# Minibinder mutations against a TusA family sulfurtransferase

The target was a sulfurtransferase TusA family protein.

Target sequence: MEKINCLGEICPIPIIHLQKQIHKIQNGEVIMIITDHSCTLSSIKDFCKKHTFSYQSEEVITGVWEIEVYKTL

Starting minibinder: SNSPKDEARVQRLVNEFSAELTPIVLEAEDTPASKRRVARKAAKVAKEMQAVVNKYSPKLKAVRKLRKLLRAANSFIADLN

Structure prediction before any mutation:
Amino acid sequence: MEKINCLGEICPIPIIHLQKQIHKIQNGEVIMIITDHSCTLSSIKDFCKKHTFSYQSEEVITGVWEIEVYKTL
Amino acid sequence: SNSPKDEARVQRLVNEFSAELTPIVLEAEDTPASKRRVARKAAKVAKEMQAVVNKYSPKLKAVRKLRKLLRAANSFIADLN
């Protein structure tokens, strides 16, 4: 599982990073985004809807989310 | 100058550019027509961001954030072409 540390990065910078990983996700890799911006979580939801990907998010401490993105089976 | 008013103004512009760019980035698809359209929209916003970077002191924290956002936008545009 590849982790992309996006702490301190404003939208849409984390989405720009995630888009570079689309072919990996389509090939079955799981990509994790680590963010402290709630707009990134919202943008990942939209990104997943567009590409028919799935996500799972966890607020691991207050204001910090770990978001796993993977292809929908 | 490094005034608190300039800091707040540029930070507001950063928030507006972030909000404007986000749907443009999400619009991108892996087709030539989508890439051209999205690149043109993103380039227009990047030109506006560059104008703000040129207008305000590089010492402002918000200008440093804007330069980072602008660099990301330009990288995104380059990857579409």

All structures were computed, and effects on binding were inferred from how their interfaces scored, not measured.

## Asn15 to Asp, Leu21 to Phe

In the starting binder, the first template, Leu21 on helix 1 rested on target Pro12, while Asn15 had no stable target contact. The variant scored below the template. Phe21 lay against target Ile16 instead, and binder Val25 also left Pro12, suggesting that the larger ring disturbed the fit around the proline.

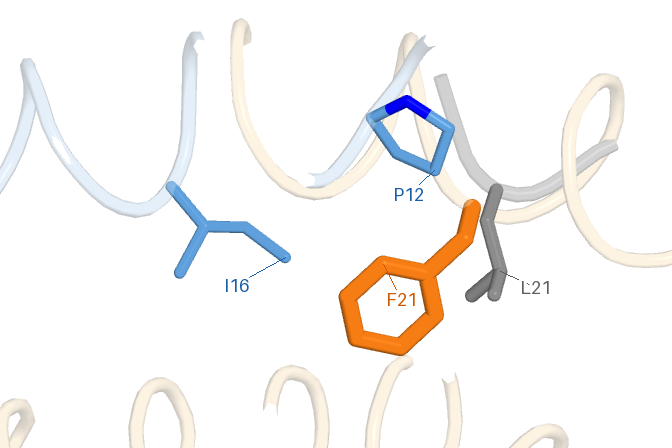
Leu21 to Phe, with the old side chain gray, the new one orange, and target Pro12 and Ile16 blue. Each close-up shows one of several predicted models, with close polar atoms joined by dashes; the discussion ignores those that don't recur across predictions.

## Thr22 to Met, Leu69 to Ala

Thr22 on helix 1 touched target Pro12, and Leu69 on helix 3 covered target Ile10 and Ile13. Predicted affinity decreased sharply. Met22 reached target Cys11, Pro12 and Ser43, but binder Ser18 lost its hydrogen bond to the Cys11 backbone. Methionine may have crowded that loop, while Ala69 offered the same isoleucines less nonpolar surface.

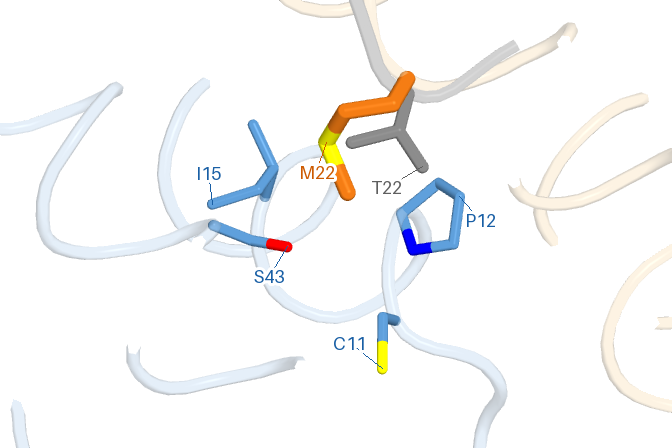
Thr22 to Met beside target Cys11, Pro12, Ile15 and Ser43.

## Ser18 to Val, Asp79 to Glu

Ser18 on helix 1 hydrogen-bonded to the backbone of target Cys11, and Asp79 on helix 3 grazed target Lys20. This pair scored far below the template. Glu79 formed a salt bridge with Lys20, while Val18, lacking a hydroxyl, merely leaned on Cys11. The lost hydrogen bond probably outweighed the new charge pair.

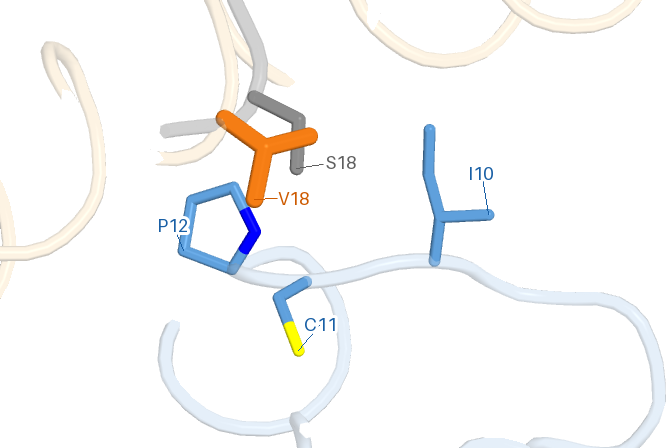
Ser18 to Val near target Ile10, Cys11 and Pro12.

## Glu29 to Thr, Lys65 to Leu

Glu29, in the loop after helix 1, formed a salt bridge with target Lys50; Lys65 on helix 3 had no lasting partner. Predicted affinity increased, and the variant became the template. Thr29 rested against Lys50, and Leu65 met target Ile10. The added hydrophobic contact plausibly helped, although neither mutation was tested alone.

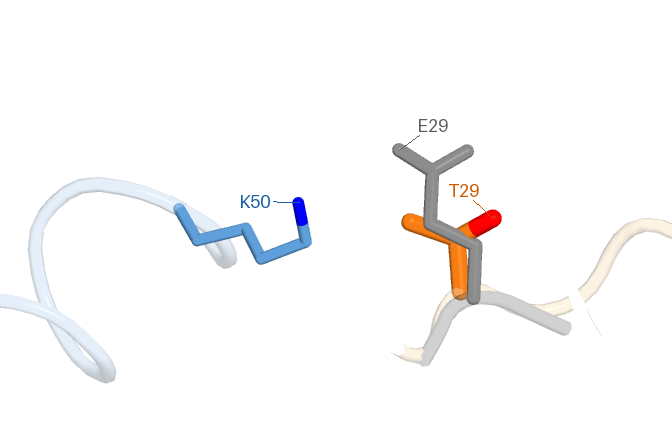
Glu29 to Thr beside target Lys50.

## Leu26 to Asn, Lys68 to Pro

Leu26 on helix 1 lay against target Ser43, Asp46 and Phe47, while Lys68 on helix 3 brushed target Ile13. The variant scored below the template. Asn26 traded that packing for a backbone hydrogen bond with target Lys50, and binder Leu65 left target Ile10. A polar amide probably suited Phe47 poorly, and proline may have distorted helix 3.

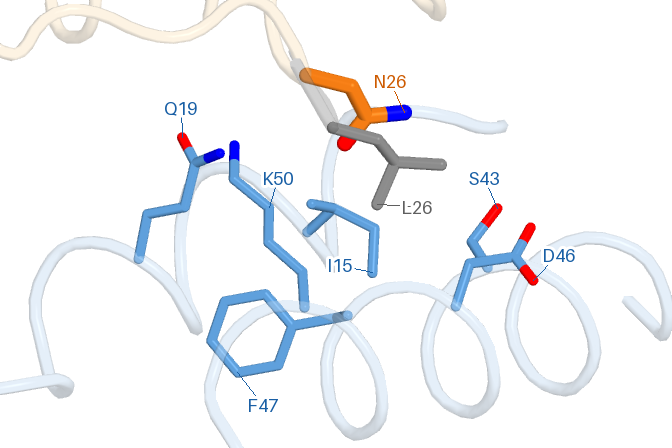
Leu26 to Asn near target Ser43, Asp46, Phe47 and Lys50.

## Gln50 to Leu, Leu65 to Lys

Binder Gln50 on helix 2 made no consistent target contact, whereas Leu65 touched target Ile10. A large decrease in predicted affinity followed. Neither new residue engaged the target, although binder Lys68 gained a salt bridge with target Glu9. Losing the leucine against Ile10 seemed the likelier cause.

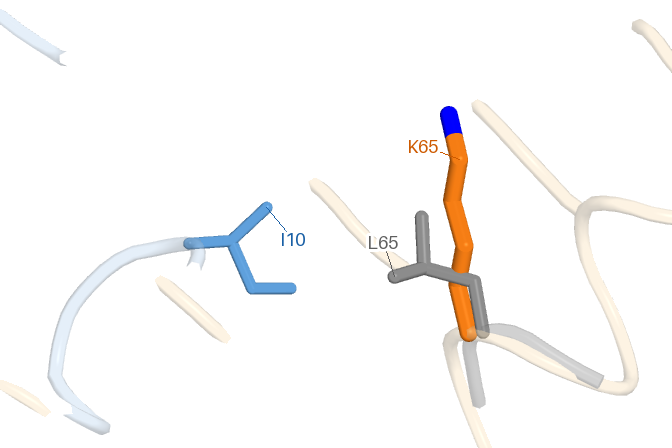
Leu65 to Lys beside target Ile10.

## Thr22 to Ile, Tyr56 to Phe

Thr22 sat on target Pro12; Tyr56, in a binder loop, had no regular target partner. The result scored far below the template. Ile22 added target Ile15, but the hydrogen bonds from binder Ser18 to target Cys11 and from binder Val25 to target Gln19 disappeared. Helix 1 had probably settled differently against the target.

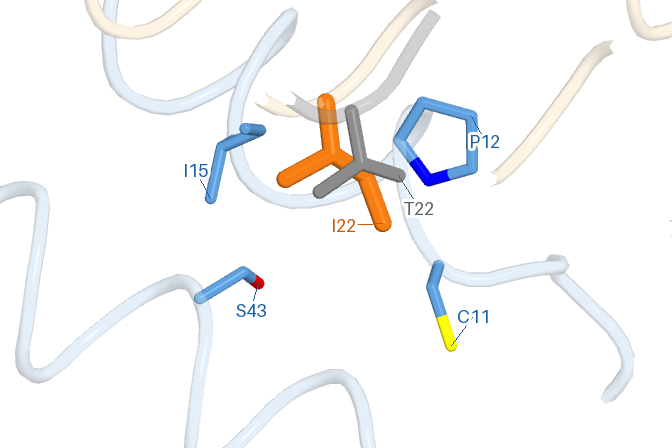
Thr22 to Ile with target Cys11, Pro12, Ile15 and Ser43.

## Val14 to Leu, Thr22 to Ile

Val14 on helix 1 only skimmed target Ile10, and Thr22 contacted target Pro12. Predicted affinity fell steeply. Leu14 packed against Ile10, but Ile22 again reached target Ile15 and the same hydrogen bonds vanished. The repeated pattern pointed to the shared isoleucine.

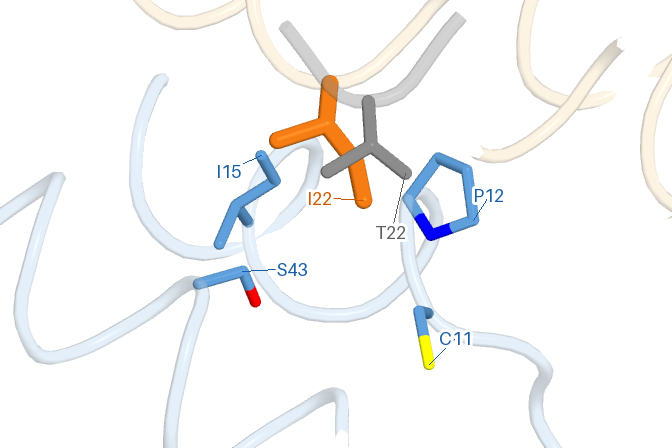
Thr22 to Ile near target Cys11, Pro12, Ile15 and Ser43.

## Ser18 to Phe, Ala72 to Trp

Ser18 bonded to the target Cys11 backbone, and Ala72 on helix 3 lay against target Ile13. This variant scored far below the template. It could not be placed reliably on the target, so its contacts were unknown. Either aromatic ring may have been too large for a site that had held a small side chain.

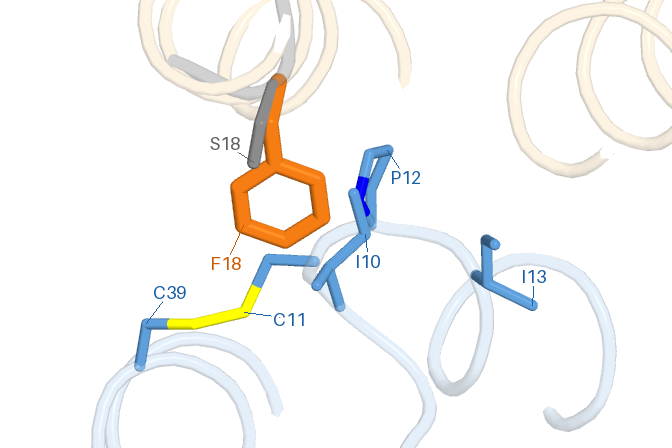
Ser18 to Phe, overlaid on the template's pose, with target Ile10, Cys11, Pro12, Ile13 and Cys39.

## Thr22 to Val, Lys68 to Asn

Thr22 rested on target Pro12, while Lys68 lightly touched target Ile13. Modelled affinity decreased greatly. Val22 kept Pro12, but backbone hydrogen bonds with target Gln19 and Lys50 were lost. Valine is about the size of threonine, so the missing hydroxyl may have mattered, though Asn68 could also have contributed.

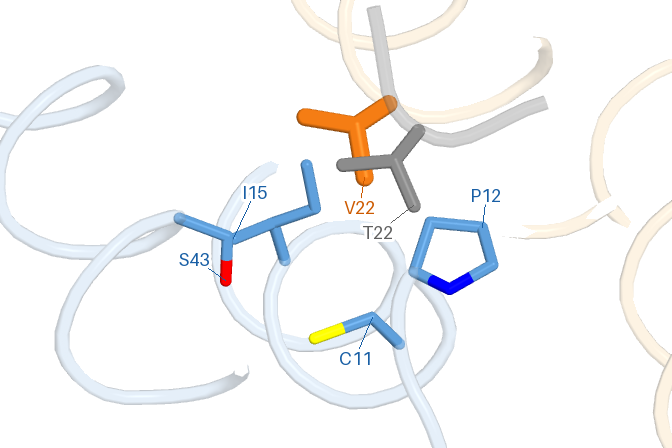
Thr22 to Val beside target Cys11, Pro12, Ile15 and Ser43.

## Val14 to Ile, Ala72 to Glu

Val14 grazed target Ile10, and Ala72 touched target Ile13. Together the mutations scored far below the template. Ile14 remained marginal, Glu72 lay against Ile13, and binder Ser75 lost a hydrogen bond to target Lys20. Placing a carboxylate against a hydrophobic side chain was probably costly.

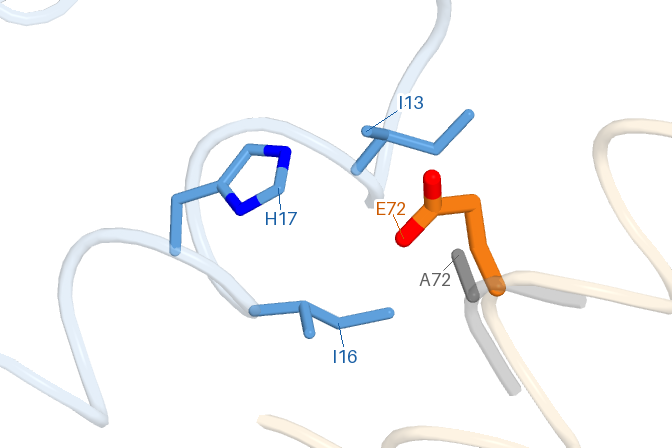
Ala72 to Glu near target Ile13, Ile16 and His17.

## Thr22 to Val, Leu65 to Lys

Thr22 and Leu65 contacted target Pro12 and Ile10, respectively. Predicted affinity dropped sharply. Val22 touched target Pro12 and Ile15, Lys65 left Ile10, and binder Glu27 and Thr29 lost their hold on target Lys50. Both mutations had appeared in earlier low-scoring variants, and both may have contributed.

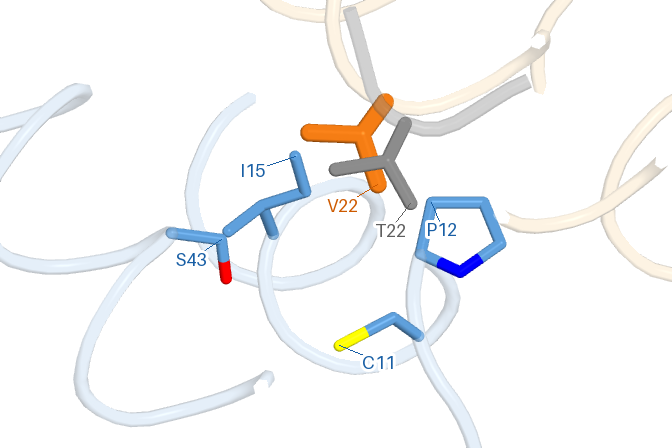
Thr22 to Val with target Cys11, Pro12, Ile15 and Ser43.

## Leu26 to Asp, Phe76 to Leu

Leu26 packed against target Ser43, Asp46 and Phe47, and Phe76 on helix 3 against target Ile16. The pair scored below the template. Leu76 retained Ile16. Asp26 made a backbone hydrogen bond with target Lys50 but lost the leucine's packing and sat close to Asp46, where the like charges probably repelled.

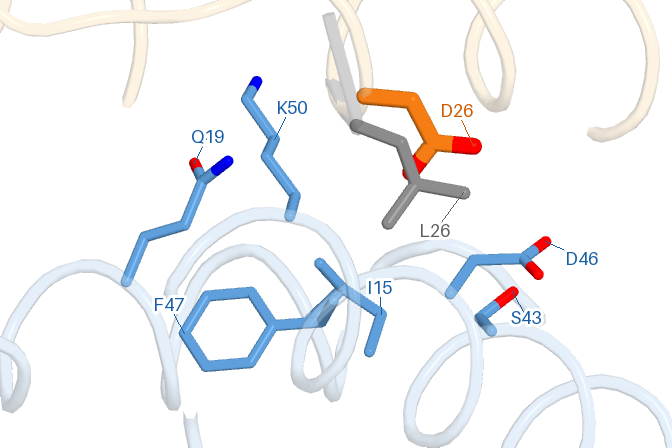
Leu26 to Asp near target Ser43, Asp46, Phe47 and Lys50.

## Leu21 to Phe, Leu65 to Lys

Leu21 lay on target Pro12 and Leu65 on target Ile10. The decrease in predicted affinity was large. Phe21 spanned target Pro12 and Ile16, but binder Val25 lost Pro12 and its bond to target Gln19, and Lys65 found no partner. Crowding on helix 1 may have compounded the loss on helix 3.

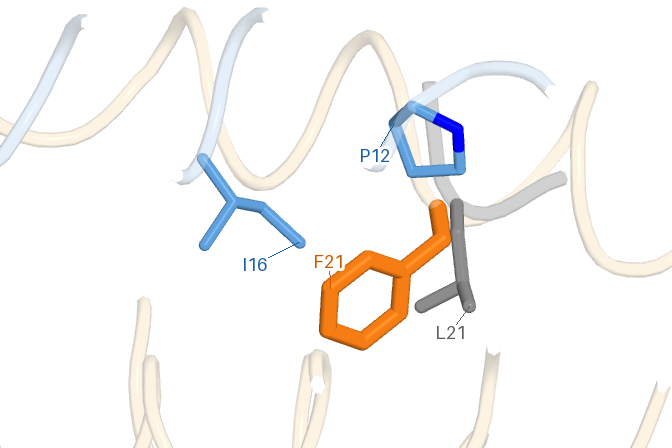
Leu21 to Phe beside target Pro12 and Ile16.

## Lys5 to Glu, Val52 to Ile

Neither Lys5 on helix 1 nor Val52 on helix 2 consistently touched the target. The variant scored about level with the template, which was retained. The new residues also stayed out of the interface, which probably explained why even a charge reversal was tolerated.

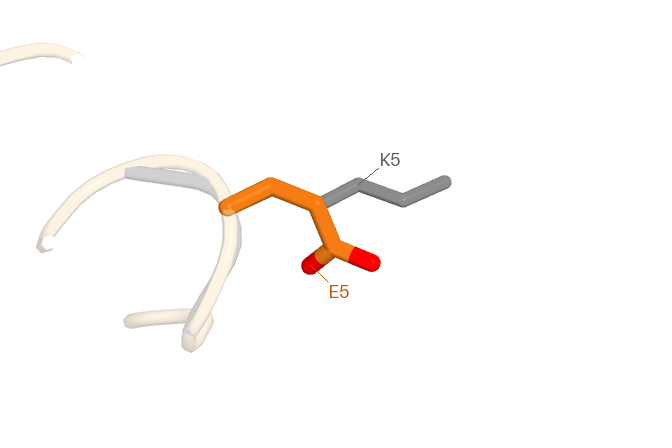
Lys5 to Glu, with no target residue near enough to draw.

## Ser18 to Leu, Ala28 to Gln

Ser18 hydrogen-bonded to target Cys11, while loop residue Ala28 brushed target Gln19, Lys50 and His51. Predicted affinity decreased steeply. No dependable binding arrangement emerged, leaving no contacts to interpret. Like valine and phenylalanine, leucine at position 18 added bulk and removed the hydroxyl, a plausible common cause.

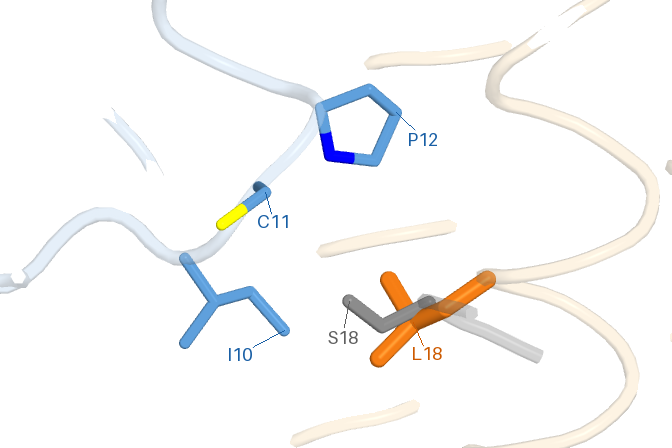
Ser18 to Leu near target Ile10, Cys11 and Pro12.

## Ala28 to Leu, Thr29 to Glu

Ala28 skimmed target Gln19, Lys50 and His51, and Thr29 leaned on Lys50. This variant scored above the template and replaced it. Glu29 restored the salt bridge with Lys50, now with binder Leu65 in place, while Leu28 touched the target as lightly as alanine had. The charge pair was a likely contributor, but its effect was not separated from that of Leu28.

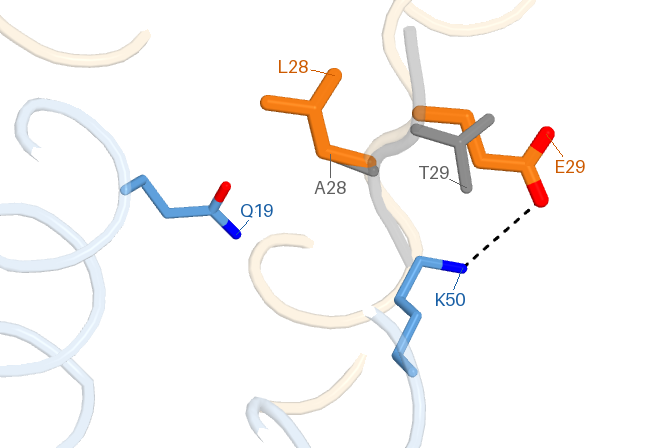
Ala28 to Leu and Thr29 to Glu beside target Gln19 and Lys50.

## Val25 to Trp, Leu26 to Trp

Val25 on helix 1 nestled among target Pro12, Ile15 and Ile16 and made a backbone hydrogen bond with target Gln19; Leu26 touched target Asp46 and Phe47. The variant scored far below the template. Its position on the target was uncertain, perhaps because adjacent indole rings could not fit this closely packed site.

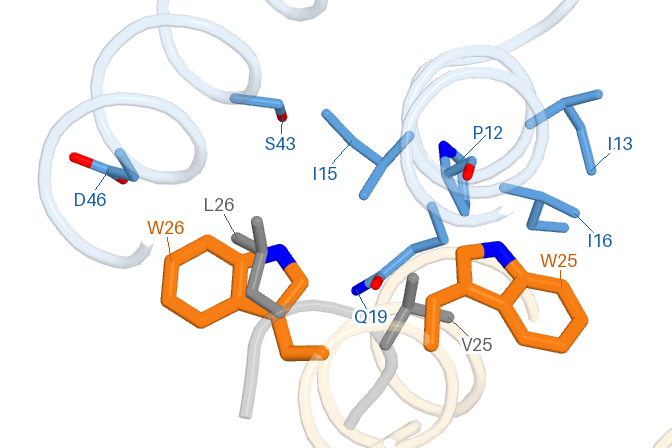
Val25 to Trp and Leu26 to Trp with target Pro12, Ile15, Ile16, Gln19 and Asp46.

## Arg12 to Lys, Arg36 to Lys

Binder Arg12 on helix 1 and Arg36 on helix 2 had no stable target contacts. Predicted affinity was essentially unchanged, and the template stayed. The lysines preserved the charge and likewise did not engage the target, so there was presumably little to disturb.

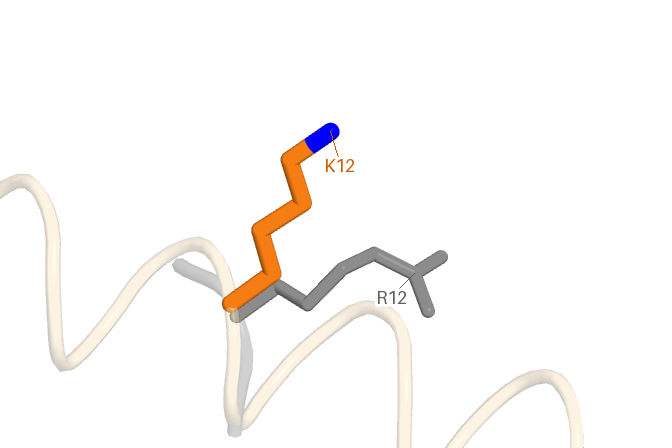
Arg12 to Lys, with no target residue close enough to show.

## The final design

The best design came from Ala28 to Leu with Thr29 to Glu. It scored above the starting binder and had a confidently predicted interface. Because position 29 had returned to glutamate, its net mutations were Ala28 to Leu and Lys65 to Leu.

Final sequence: SNSPKDEARVQRLVNEFSAELTPIVLELEDTPASKRRVARKAAKVAKEMQAVVNKYSPKLKAVRLLRKLLRAANSFIADLN

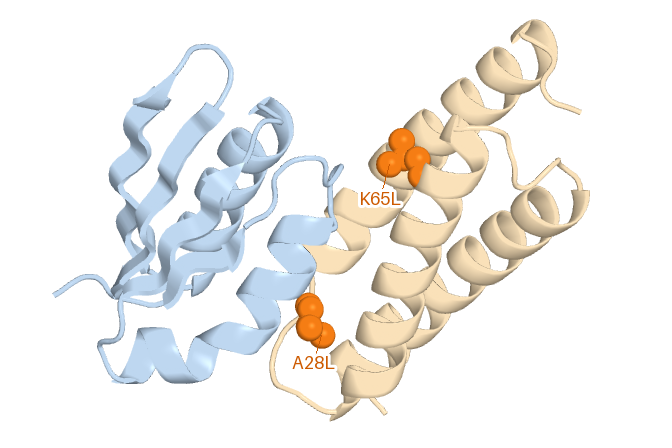
The final complex, with the target pale blue, the binder pale orange, and side chains that differ from the start as orange spheres.

## What the target wanted from a binder

The predictions favored a close hydrophobic fit over target Ile10, Pro12, Ile13, Ile15 and Ile16. Binder Leu21 and Val25 supplied it from helix 1, and Leu65, Leu69, Ala72 and Phe76 from helix 3, while Leu26 extended the packing to target Phe47. Beside the target's Cys11 and Pro12, they favored small hydroxyl-bearing residues, Ser18 and Thr22. At the edges, acidic Glu29 and Asp79 paired with target Lys50 and Lys20, and Val25 and Glu27 made backbone hydrogen bonds with target Gln19 and Lys50.

Since mutations came in pairs, preferences at single positions remained inferences. The predictions disfavored variants with nonpolar replacements at binder positions 18 or 22, aromatic bulk at 21, 25, 26 or 72, polar or acidic residues at 26, charge at 65 or 72, alanine at 69, or proline within helix 3. Extra packing was not favored when it came at the cost of the hydrogen bonds to target Cys11 or Gln19.